# Design review: a minibinder for a DUF7344 domain

A histidine on a helix of the target, a DUF7344 domain-containing protein from Natrialbaceae, stood out in a site rich in glutamates. The starting design, a 63-residue minibinder, surrounded it with aromatic side chains.

Target sequence: MTDDGDGRDGPDCSPSPDGDRQARIDELLAALADVRRRYVLYYLRNEHQASLTETARQVAAWDCDRSPSAVRDETLEGVEIELYHVHLPMLEEADVLEYDERSEQLVFRDPPSLVECCLDQCLDGDLEE

Starting binder: LFYFSKRLLEEAKKAPRDYLKMIAAFHRFRRALRAAGGDDDERDRAYLEYERAMRRIFEEFDQ

Backbone model:
């Protein structure tokens, strides 16, 4: 018996184009193409949920190679605004986290294996300790 | 509400006074959201004021 394509007499079912899958891969890789976005994901992978300020503090700490308690307010404030306007929109669009404006909480969304593998490969290079 | 490109934010950092205004406006916005709590009208007002502040700052980049 040959495969005749399932007999599409009913409504037209468009096949899922390879472009949709490739666009998703591009979206995920774009989300990872920034060190601060990767820092956010390292942190939330461990914490599952954290406030914008808590997340920004750890990101700033890694950026400055300091402990979180040593992060200056000015540095923290700069990271907060950057996360809010630049990085969180991209990460939410990629569906790897969710930001709740009312609670100011970031919630980790289990990412696809592509993202997990990339984070694992980048971790040692990103966090040199 | 509105999104920055990373390039736009990096250009703002080259103008330290304008960057400090952005930081101050952002903190006023977050304080207003916290004060509003679940009050949707107060939250909408906070978003509008923030948007206006940011538009004014970015218009100054163009001279």
């Amino acid at each position: 018996m040959t495969d005749d394509g399932d007999g599409r007499d009913g409504p037209d079912c468009s096949p899922s184009p390879d472009g949709d899958r490739q666009a998703r891969i591009d979206e995920l890789l774009a989300a990872l193409a920034d060190v601060r976005r990767r820092y956010v994901l390292y942190y939330l992978r461990n914490e599952h949920q954290a406030s914008l300020t808590e997340t920004a503090r750890q990101v700033a700490a890694w950026d400055c190679d300091r402990s979180p308690s040593a992060v200056r307010d000015e540095t923290l404030e700069g990271v907060e605004i950057e996360l809010y306007h630049v990085h969180l929109p991209m990460l939410e669009e990629a569906d790897v986290l969710e930001y709740d404006e009312r609670s100011e909480q970031l919630v980790f969304r289990d990412p696809p294996s592509l993202v997990e593998c990339c984070l694992d490969q980048c971790l040692d290079g990103d966090l040199e300790e | 509400l509105f999104y920055f490109s990373k390039r736009l934010l990096e250009e703002a950092k080259k103008a330290p006074r304008d960057y400090l205004k952005m930081i101050a406006a952002f903190h006023r916005f977050r304080r207003a959201l916290r004060a509003a709590g679940g009050d949707d009208d107060e939250r909408d007002r906070a978003y509008l004021e923030y948007e206006r502040a940011m538009r004014r700052i970015f218009e100054e980049f163009d001279q």

That histidine was the target's His85, met by binder Phe2, Phe4 and Tyr50. The binder's second helix lay across target Glu77, Glu80, Ile81 and Tyr84, while its third reached Glu101 and Arg102. All structures and outcomes here were computed, not measured. Each mutant was made from the running best and compared with it.

## The opening loop and neighboring helices

The first mutant changed phenylalanine 4 to asparagine and lysine 6 to valine. Phe4 had rested on target His85, backbone hydrogen-bonded to backbone, and Lys6 had formed a salt bridge with target Asp34. Predicted binding was greatly reduced. No reliable pose emerged, perhaps because a ring contact and a charge pair went together.

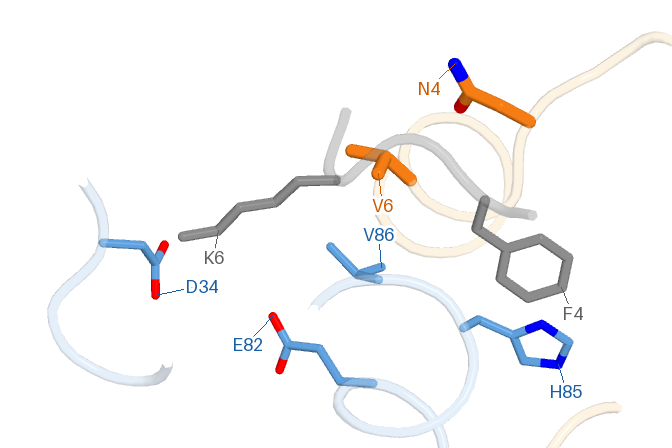
Phenylalanine 4 to asparagine and lysine 6 to valine near target Asp34 and His85, with old side chains gray, new ones orange and target residues blue. Here and below, any dashes link polar atoms that lie close in one sampled model; some don't hold up in repeat predictions, and the text doesn't count them.

Next, lysine 6 to asparagine was paired with phenylalanine 26 to histidine, replacing the Asp34 partner and a second-helix ring seated on target Glu80, Ile81 and Tyr84. This mutant was predicted to bind more weakly. The pose shifted, leaving Asn6 without a stable partner and His26 grazing target Asn46. Either lost contact may have helped orient the binder.

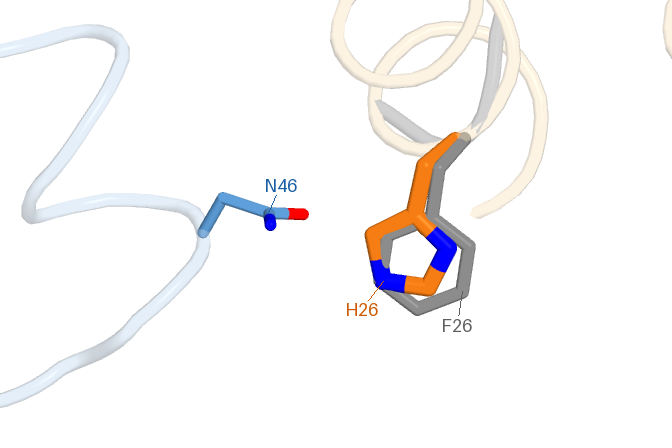
Phenylalanine 26 to histidine near target Asn46, with the old binder superimposed on the new pose.

## The second helix and the glutamates

Isoleucine 23 to tryptophan came with phenylalanine 29 to glycine. Ile23 had touched target Glu77 and Ile81, and Phe29 had leaned on target Tyr84. The pair was predicted to diminish binding sharply, and no dependable pose was found. Tryptophan may have been too bulky, while glycine removed a ring and tends to destabilize helices.

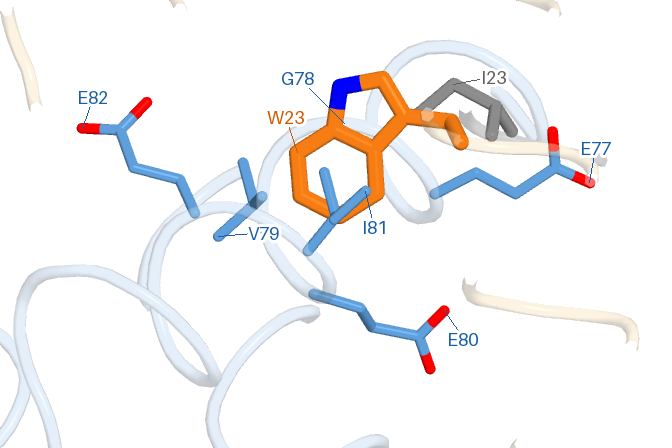
Isoleucine 23 to tryptophan, superimposed on the earlier pose near target Glu77 and Ile81.

The mutation of histidine 27 to lysine altered a residue lying against target Glu77. Predicted binding was improved, and this became the running best. Lys27 kept the contact and added a salt bridge to Glu77, which apparently outweighed binder Met22 losing touch with target Ile81.

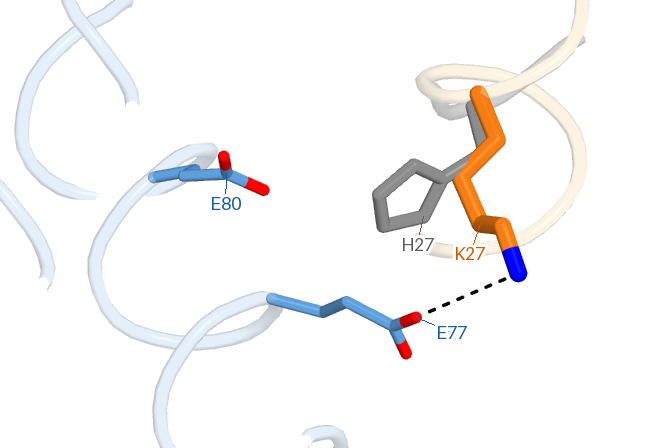
Histidine 27 to lysine beside target Glu77 and Glu80.

Lysine 27 to glutamate reversed the charge in that bridge, accompanied by phenylalanine 2 to threonine, where the ring now only brushed target His85. Binding was predicted to weaken. Thr2 touched His85 and made a backbone hydrogen bond to it, but Glu27 faced target Glu77 and Glu80, and binder Lys6 left target Val86. Repulsion was the likeliest cause, though it was not isolated.

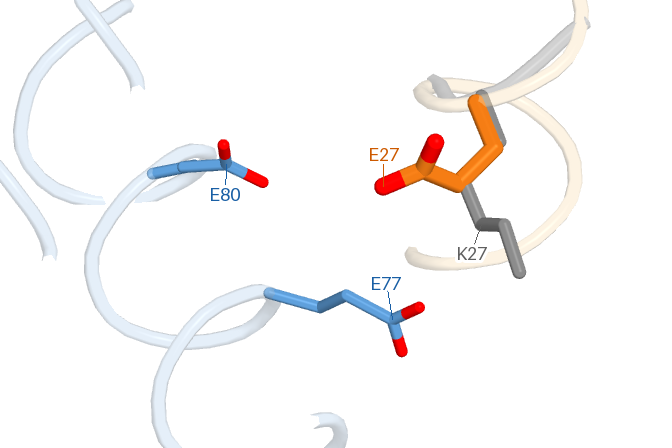
Lysine 27 to glutamate beside target Glu77 and Glu80.

Arginine 30 to tyrosine replaced a side chain that hydrogen-bonded to target Thr53 and bridged target Glu80 and Glu104. This mutation alone was predicted to diminish binding severely. No credible pose remained, probably because a neutral ring could not satisfy two carboxylates as arginine had.

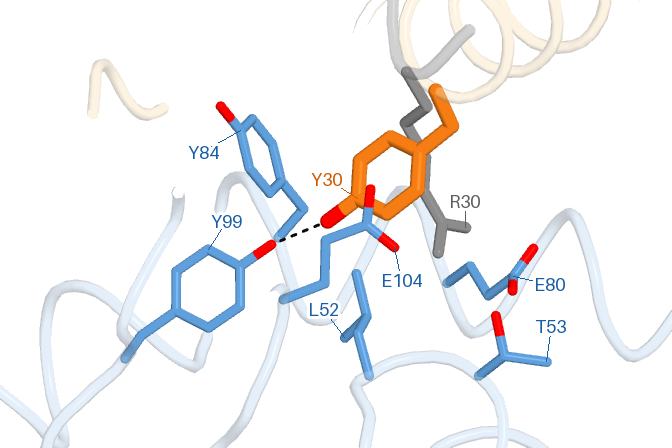
Arginine 30 to tyrosine among target Thr53, Glu80 and Glu104.

Another mutant combined phenylalanine 2 to serine with isoleucine 23 to phenylalanine, altering the light touch on target His85 and the packing on Glu77 and Ile81. It was predicted to bind far more weakly. Ser2 found no steady partner, and Phe23 met target Glu77 and Gly78 but missed Ile81. Binder Met22 regained Ile81, while Lys27 stopped packing on Glu77. Bulk at position 23 was again a suspect, again with another mutation present.

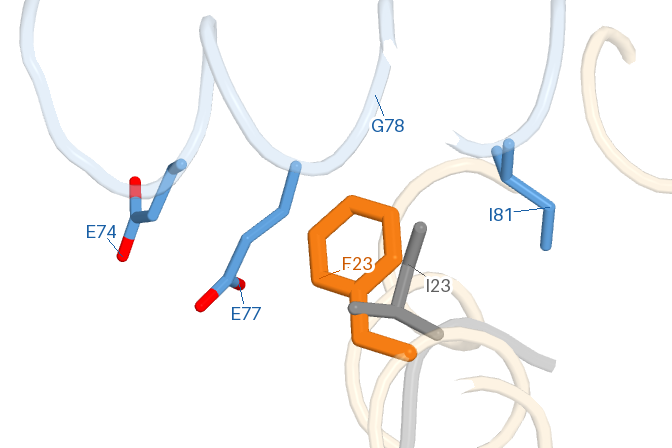
Isoleucine 23 to phenylalanine near target Glu77, Gly78 and Ile81.

## The opening loop and the flanking helices

Serine 5 to proline, at a loop position without a steady contact, accompanied tyrosine 47 to histidine in the third helix. Tyr47 had packed against target Glu101 and hydrogen-bonded to it. Together they were predicted to boost binding, and both were carried forward. Pro5 grazed target Val86 and His47 kept the hydrogen bond. Binder Phe2 settled onto target His85, Leu33 reached Glu101 and Asp40 paired with Arg102. A stiffer loop or a smaller ring may have allowed closer seating.

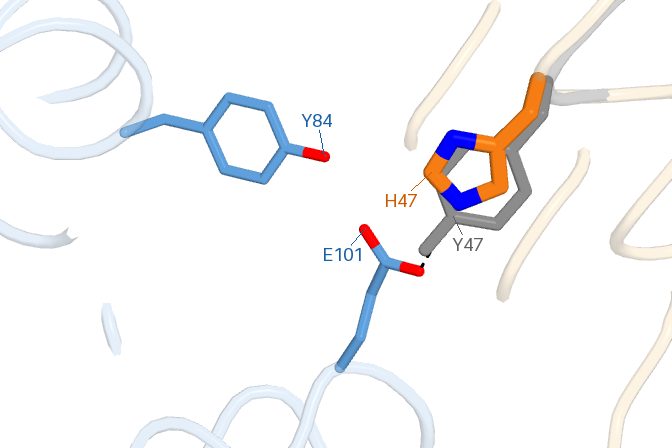
Tyrosine 47 to histidine near target Tyr84 and Glu101.

Phenylalanine 2 to leucine was then joined by alanine 12 to methionine in the first helix. Phe2 had packed on target His85 and bonded to it through the backbone; Ala12 had no lasting contact. The mutant was predicted to bind more tightly and became the running best. Leu2 preserved both interactions, Met12 stayed off the target, and binder Met22 returned to target Ile81. That recovery may have helped, but neither mutation could be credited separately.

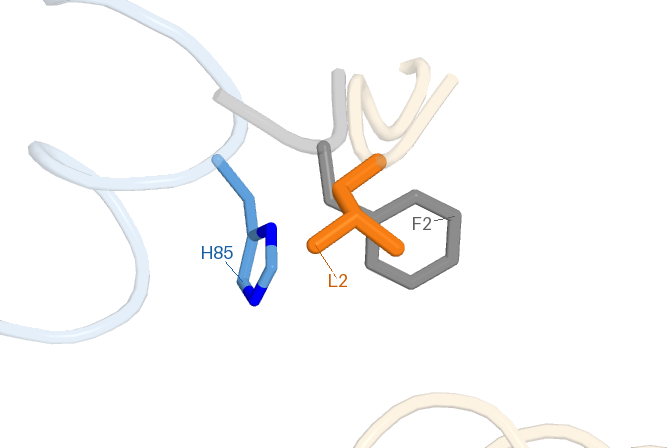
Phenylalanine 2 to leucine beside target His85.

## Around the target's Ile81

Tyrosine 19 to arginine and isoleucine 23 to leucine changed a second-helix ring that skimmed target Gly78 and the residue covering target Glu77 and Ile81. Predicted binding was reduced. Leu23 kept both contacts and Arg19 bridged to target Glu74, but binder Tyr3 left target Val86 and Phe4 lost its backbone bond to His85. The new bridge seemingly did not repay the loosened loop.

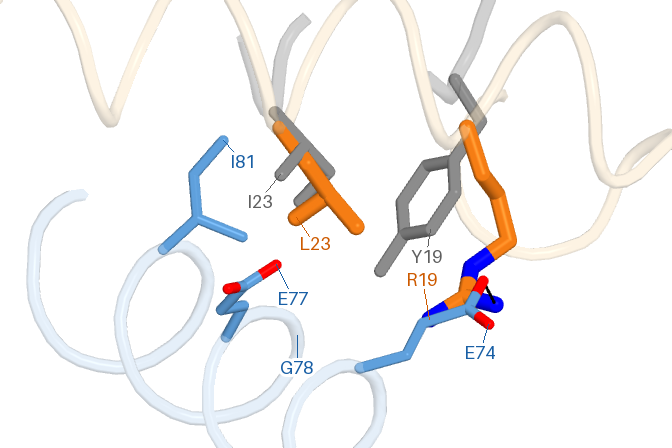
Tyrosine 19 to arginine and isoleucine 23 to leucine near target Glu74, Glu77, Gly78 and Ile81.

Methionine 22 to alanine was combined with isoleucine 23 to leucine, both original residues having touched target Ile81. These mutations were predicted to diminish binding. Leu23 still covered target Glu77 and Ile81, whereas Ala22 scarcely reached Ile81, suggesting a loss of hydrophobic cover.

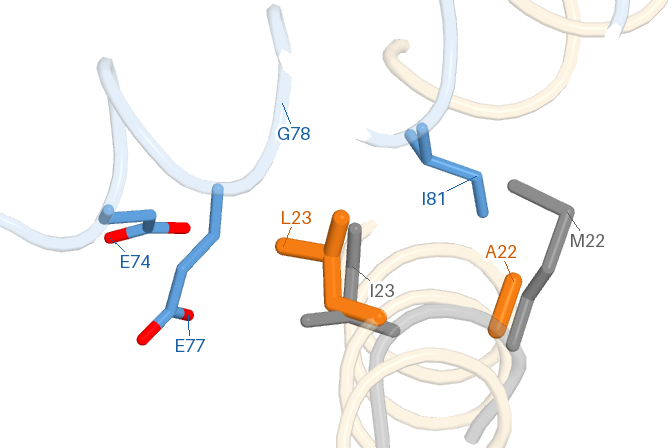
Methionine 22 to alanine and isoleucine 23 to leucine near target Glu77 and Ile81.

Methionine 22 to alanine, at the same Ile81 contact, was also paired with alanine 15 to serine, in a loop with no regular target partner. The model predicted weaker binding. Ser15 gained no contact and Ala22 again fell short, strengthening the inference that position 22 needed reach.

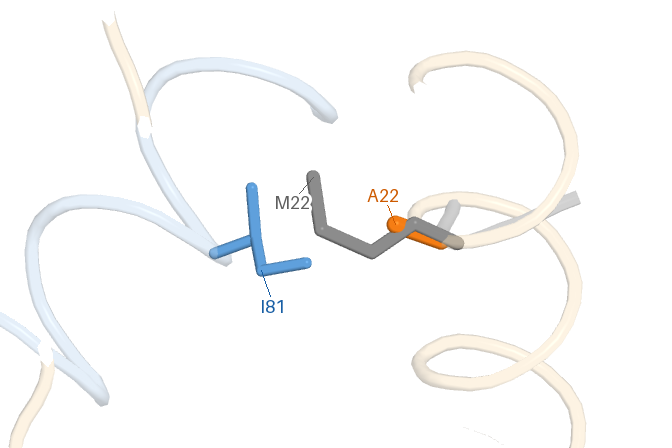
Methionine 22 to alanine beside target Ile81.

## Along the second and third helices

Arginine 31 to lysine changed a second-helix residue with no steady target contact. Predicted binding was essentially unchanged, so the running best stood. Lys31 also made none, and it preserved the charge.

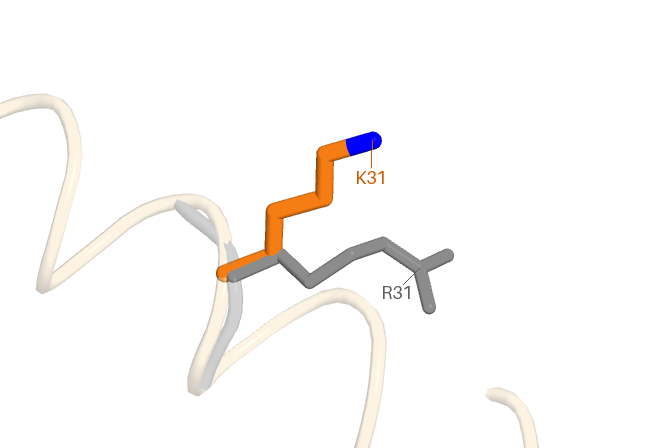
Arginine 31 to lysine, with no target residue close enough to draw.

Isoleucine 23 to leucine was tried alone, at the contact with target Glu77 and Ile81. It made little difference to predicted binding and was not kept. Leu23 held Ile81 but not Glu77, so a similarly sized aliphatic residue seemed sufficient. This pointed to its partner mutations, at positions 19 and 22, as the earlier liabilities.

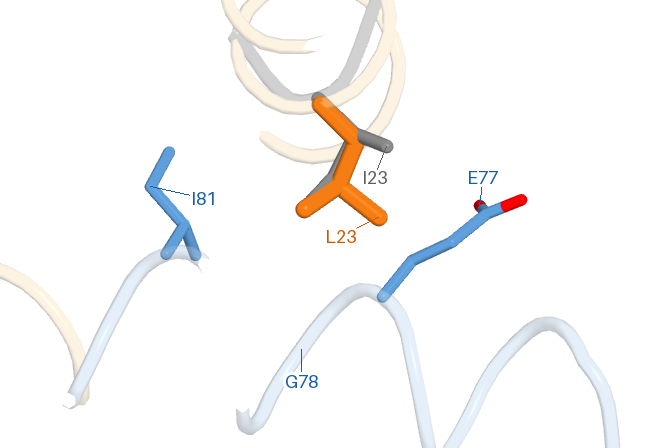
Isoleucine 23 to leucine near target Glu77, Gly78 and Ile81.

Tyrosine 19 to arginine was likewise isolated, replacing the ring that skimmed target Gly78. Predicted binding was reduced by a wide margin. Arg19 only brushed target Glu74 and Gly78. Binder Leu8 gained target Ile81 and His85, and Met12 gained Gly78, but Leu2 lost its backbone bond to His85 and Tyr3 left Val86 and Pro89. Tyr19 may have supported the binder's shape, and with it the loop's placement.

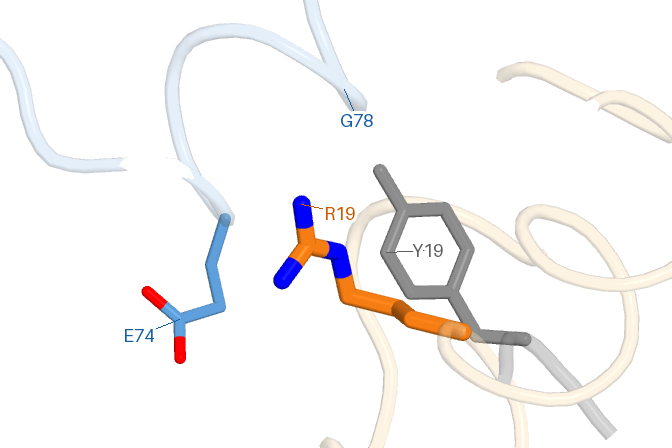
Tyrosine 19 to arginine near target Glu74 and Gly78.

Aspartate 44 to glutamate lengthened a third-helix side chain that had no stable target partner. Predicted binding stayed about level, and the mutation was set aside. Glu44 also remained out of contact, carrying the same charge.

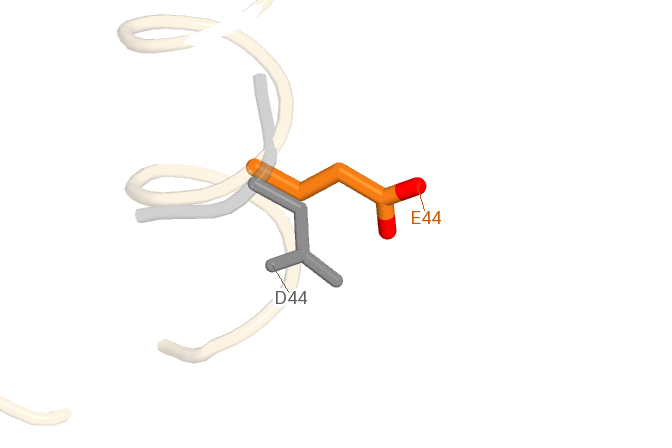
Aspartate 44 to glutamate, with no target residue within drawing range.

Arginine 43 to glutamate was combined with tyrosine 19 to arginine. Arg43 had lain against the like-charged target Arg102, and Tyr19 had grazed Gly78. The mutant was predicted to bind much more weakly. Glu43 formed a salt bridge with Arg102, but the loop and first helix rearranged as with Arg19 alone. Arg19 probably dominated, leaving the value of Glu43 unresolved.

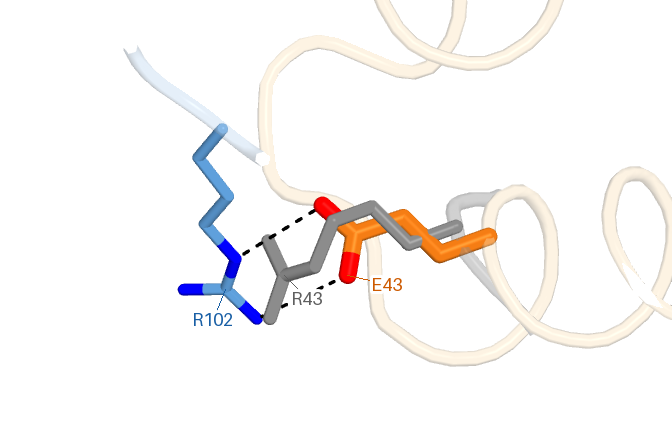
Arginine 43 to glutamate beside target Arg102.

Lysine 27 to arginine and arginine 30 to histidine altered the bridge to target Glu77 and the network with Thr53, Glu80 and Glu104. They were predicted to diminish binding greatly. Arg27 kept its bridge, while His30 merely rested on target Tyr84. As with tyrosine, losing the long cation at position 30 was the probable cause.

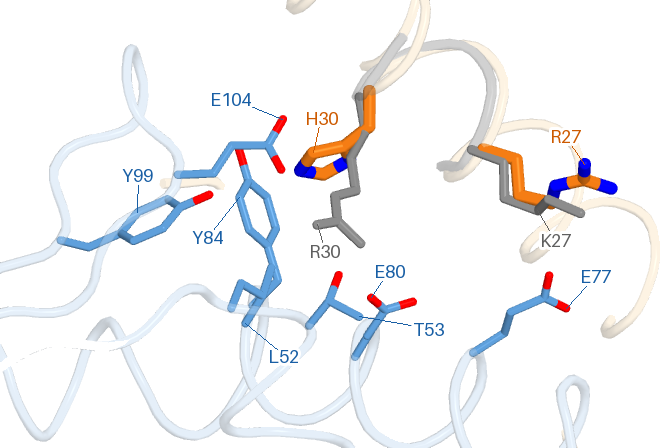
Lysine 27 to arginine and arginine 30 to histidine near target Thr53, Glu77, Glu80, Tyr84 and Glu104.

## What this target wants

The best design overall carried Leu2, Pro5, Met12, Lys27 and His47. It was predicted to bind far more tightly than the start, with a confidently modelled interface.

Final binder: LLYFPKRLLEEMKKAPRDYLKMIAAFKRFRRALRAAGGDDDERDRAHLEYERAMRRIFEEFDQ

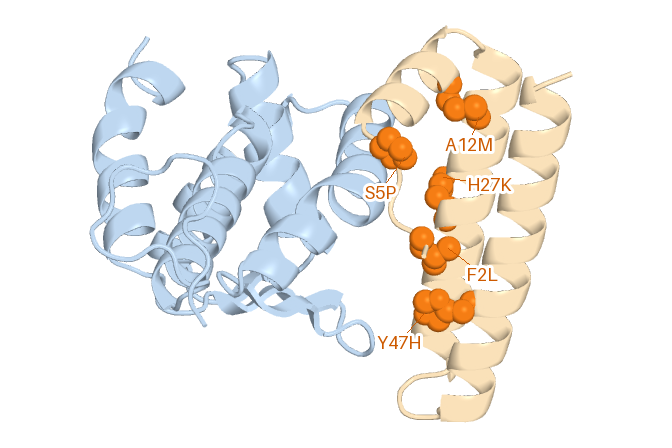
The final complex, with the target pale blue, the binder pale orange and side chains that differ from the start as orange spheres.

The predictions favored positive charge facing the target's glutamates, above all binder Arg30 between Glu80 and Glu104, and Lys27 against Glu77. Binder Lys6, Lys13 and Arg34 supplied further salt bridges, though none was tested alone.

They also favored hydrophobic cover over target Ile81 and Tyr84: a long side chain at binder position 22 and isoleucine or leucine at 23, beside the retained Phe26 and Phe29. Target His85 was best held by binder Leu2, Phe4 and Tyr50, with the loop's backbone hydrogen bonds intact and Tyr3 on target Val86 and Pro89.

The clearest things to avoid were a ring at binder position 30 and arginine in place of Tyr19. Paired mutations also argued against alanine at 22, an aromatic at 23 and an acid at 27. New salt bridges did not rescue predicted binding when the loop's hold on His85 loosened.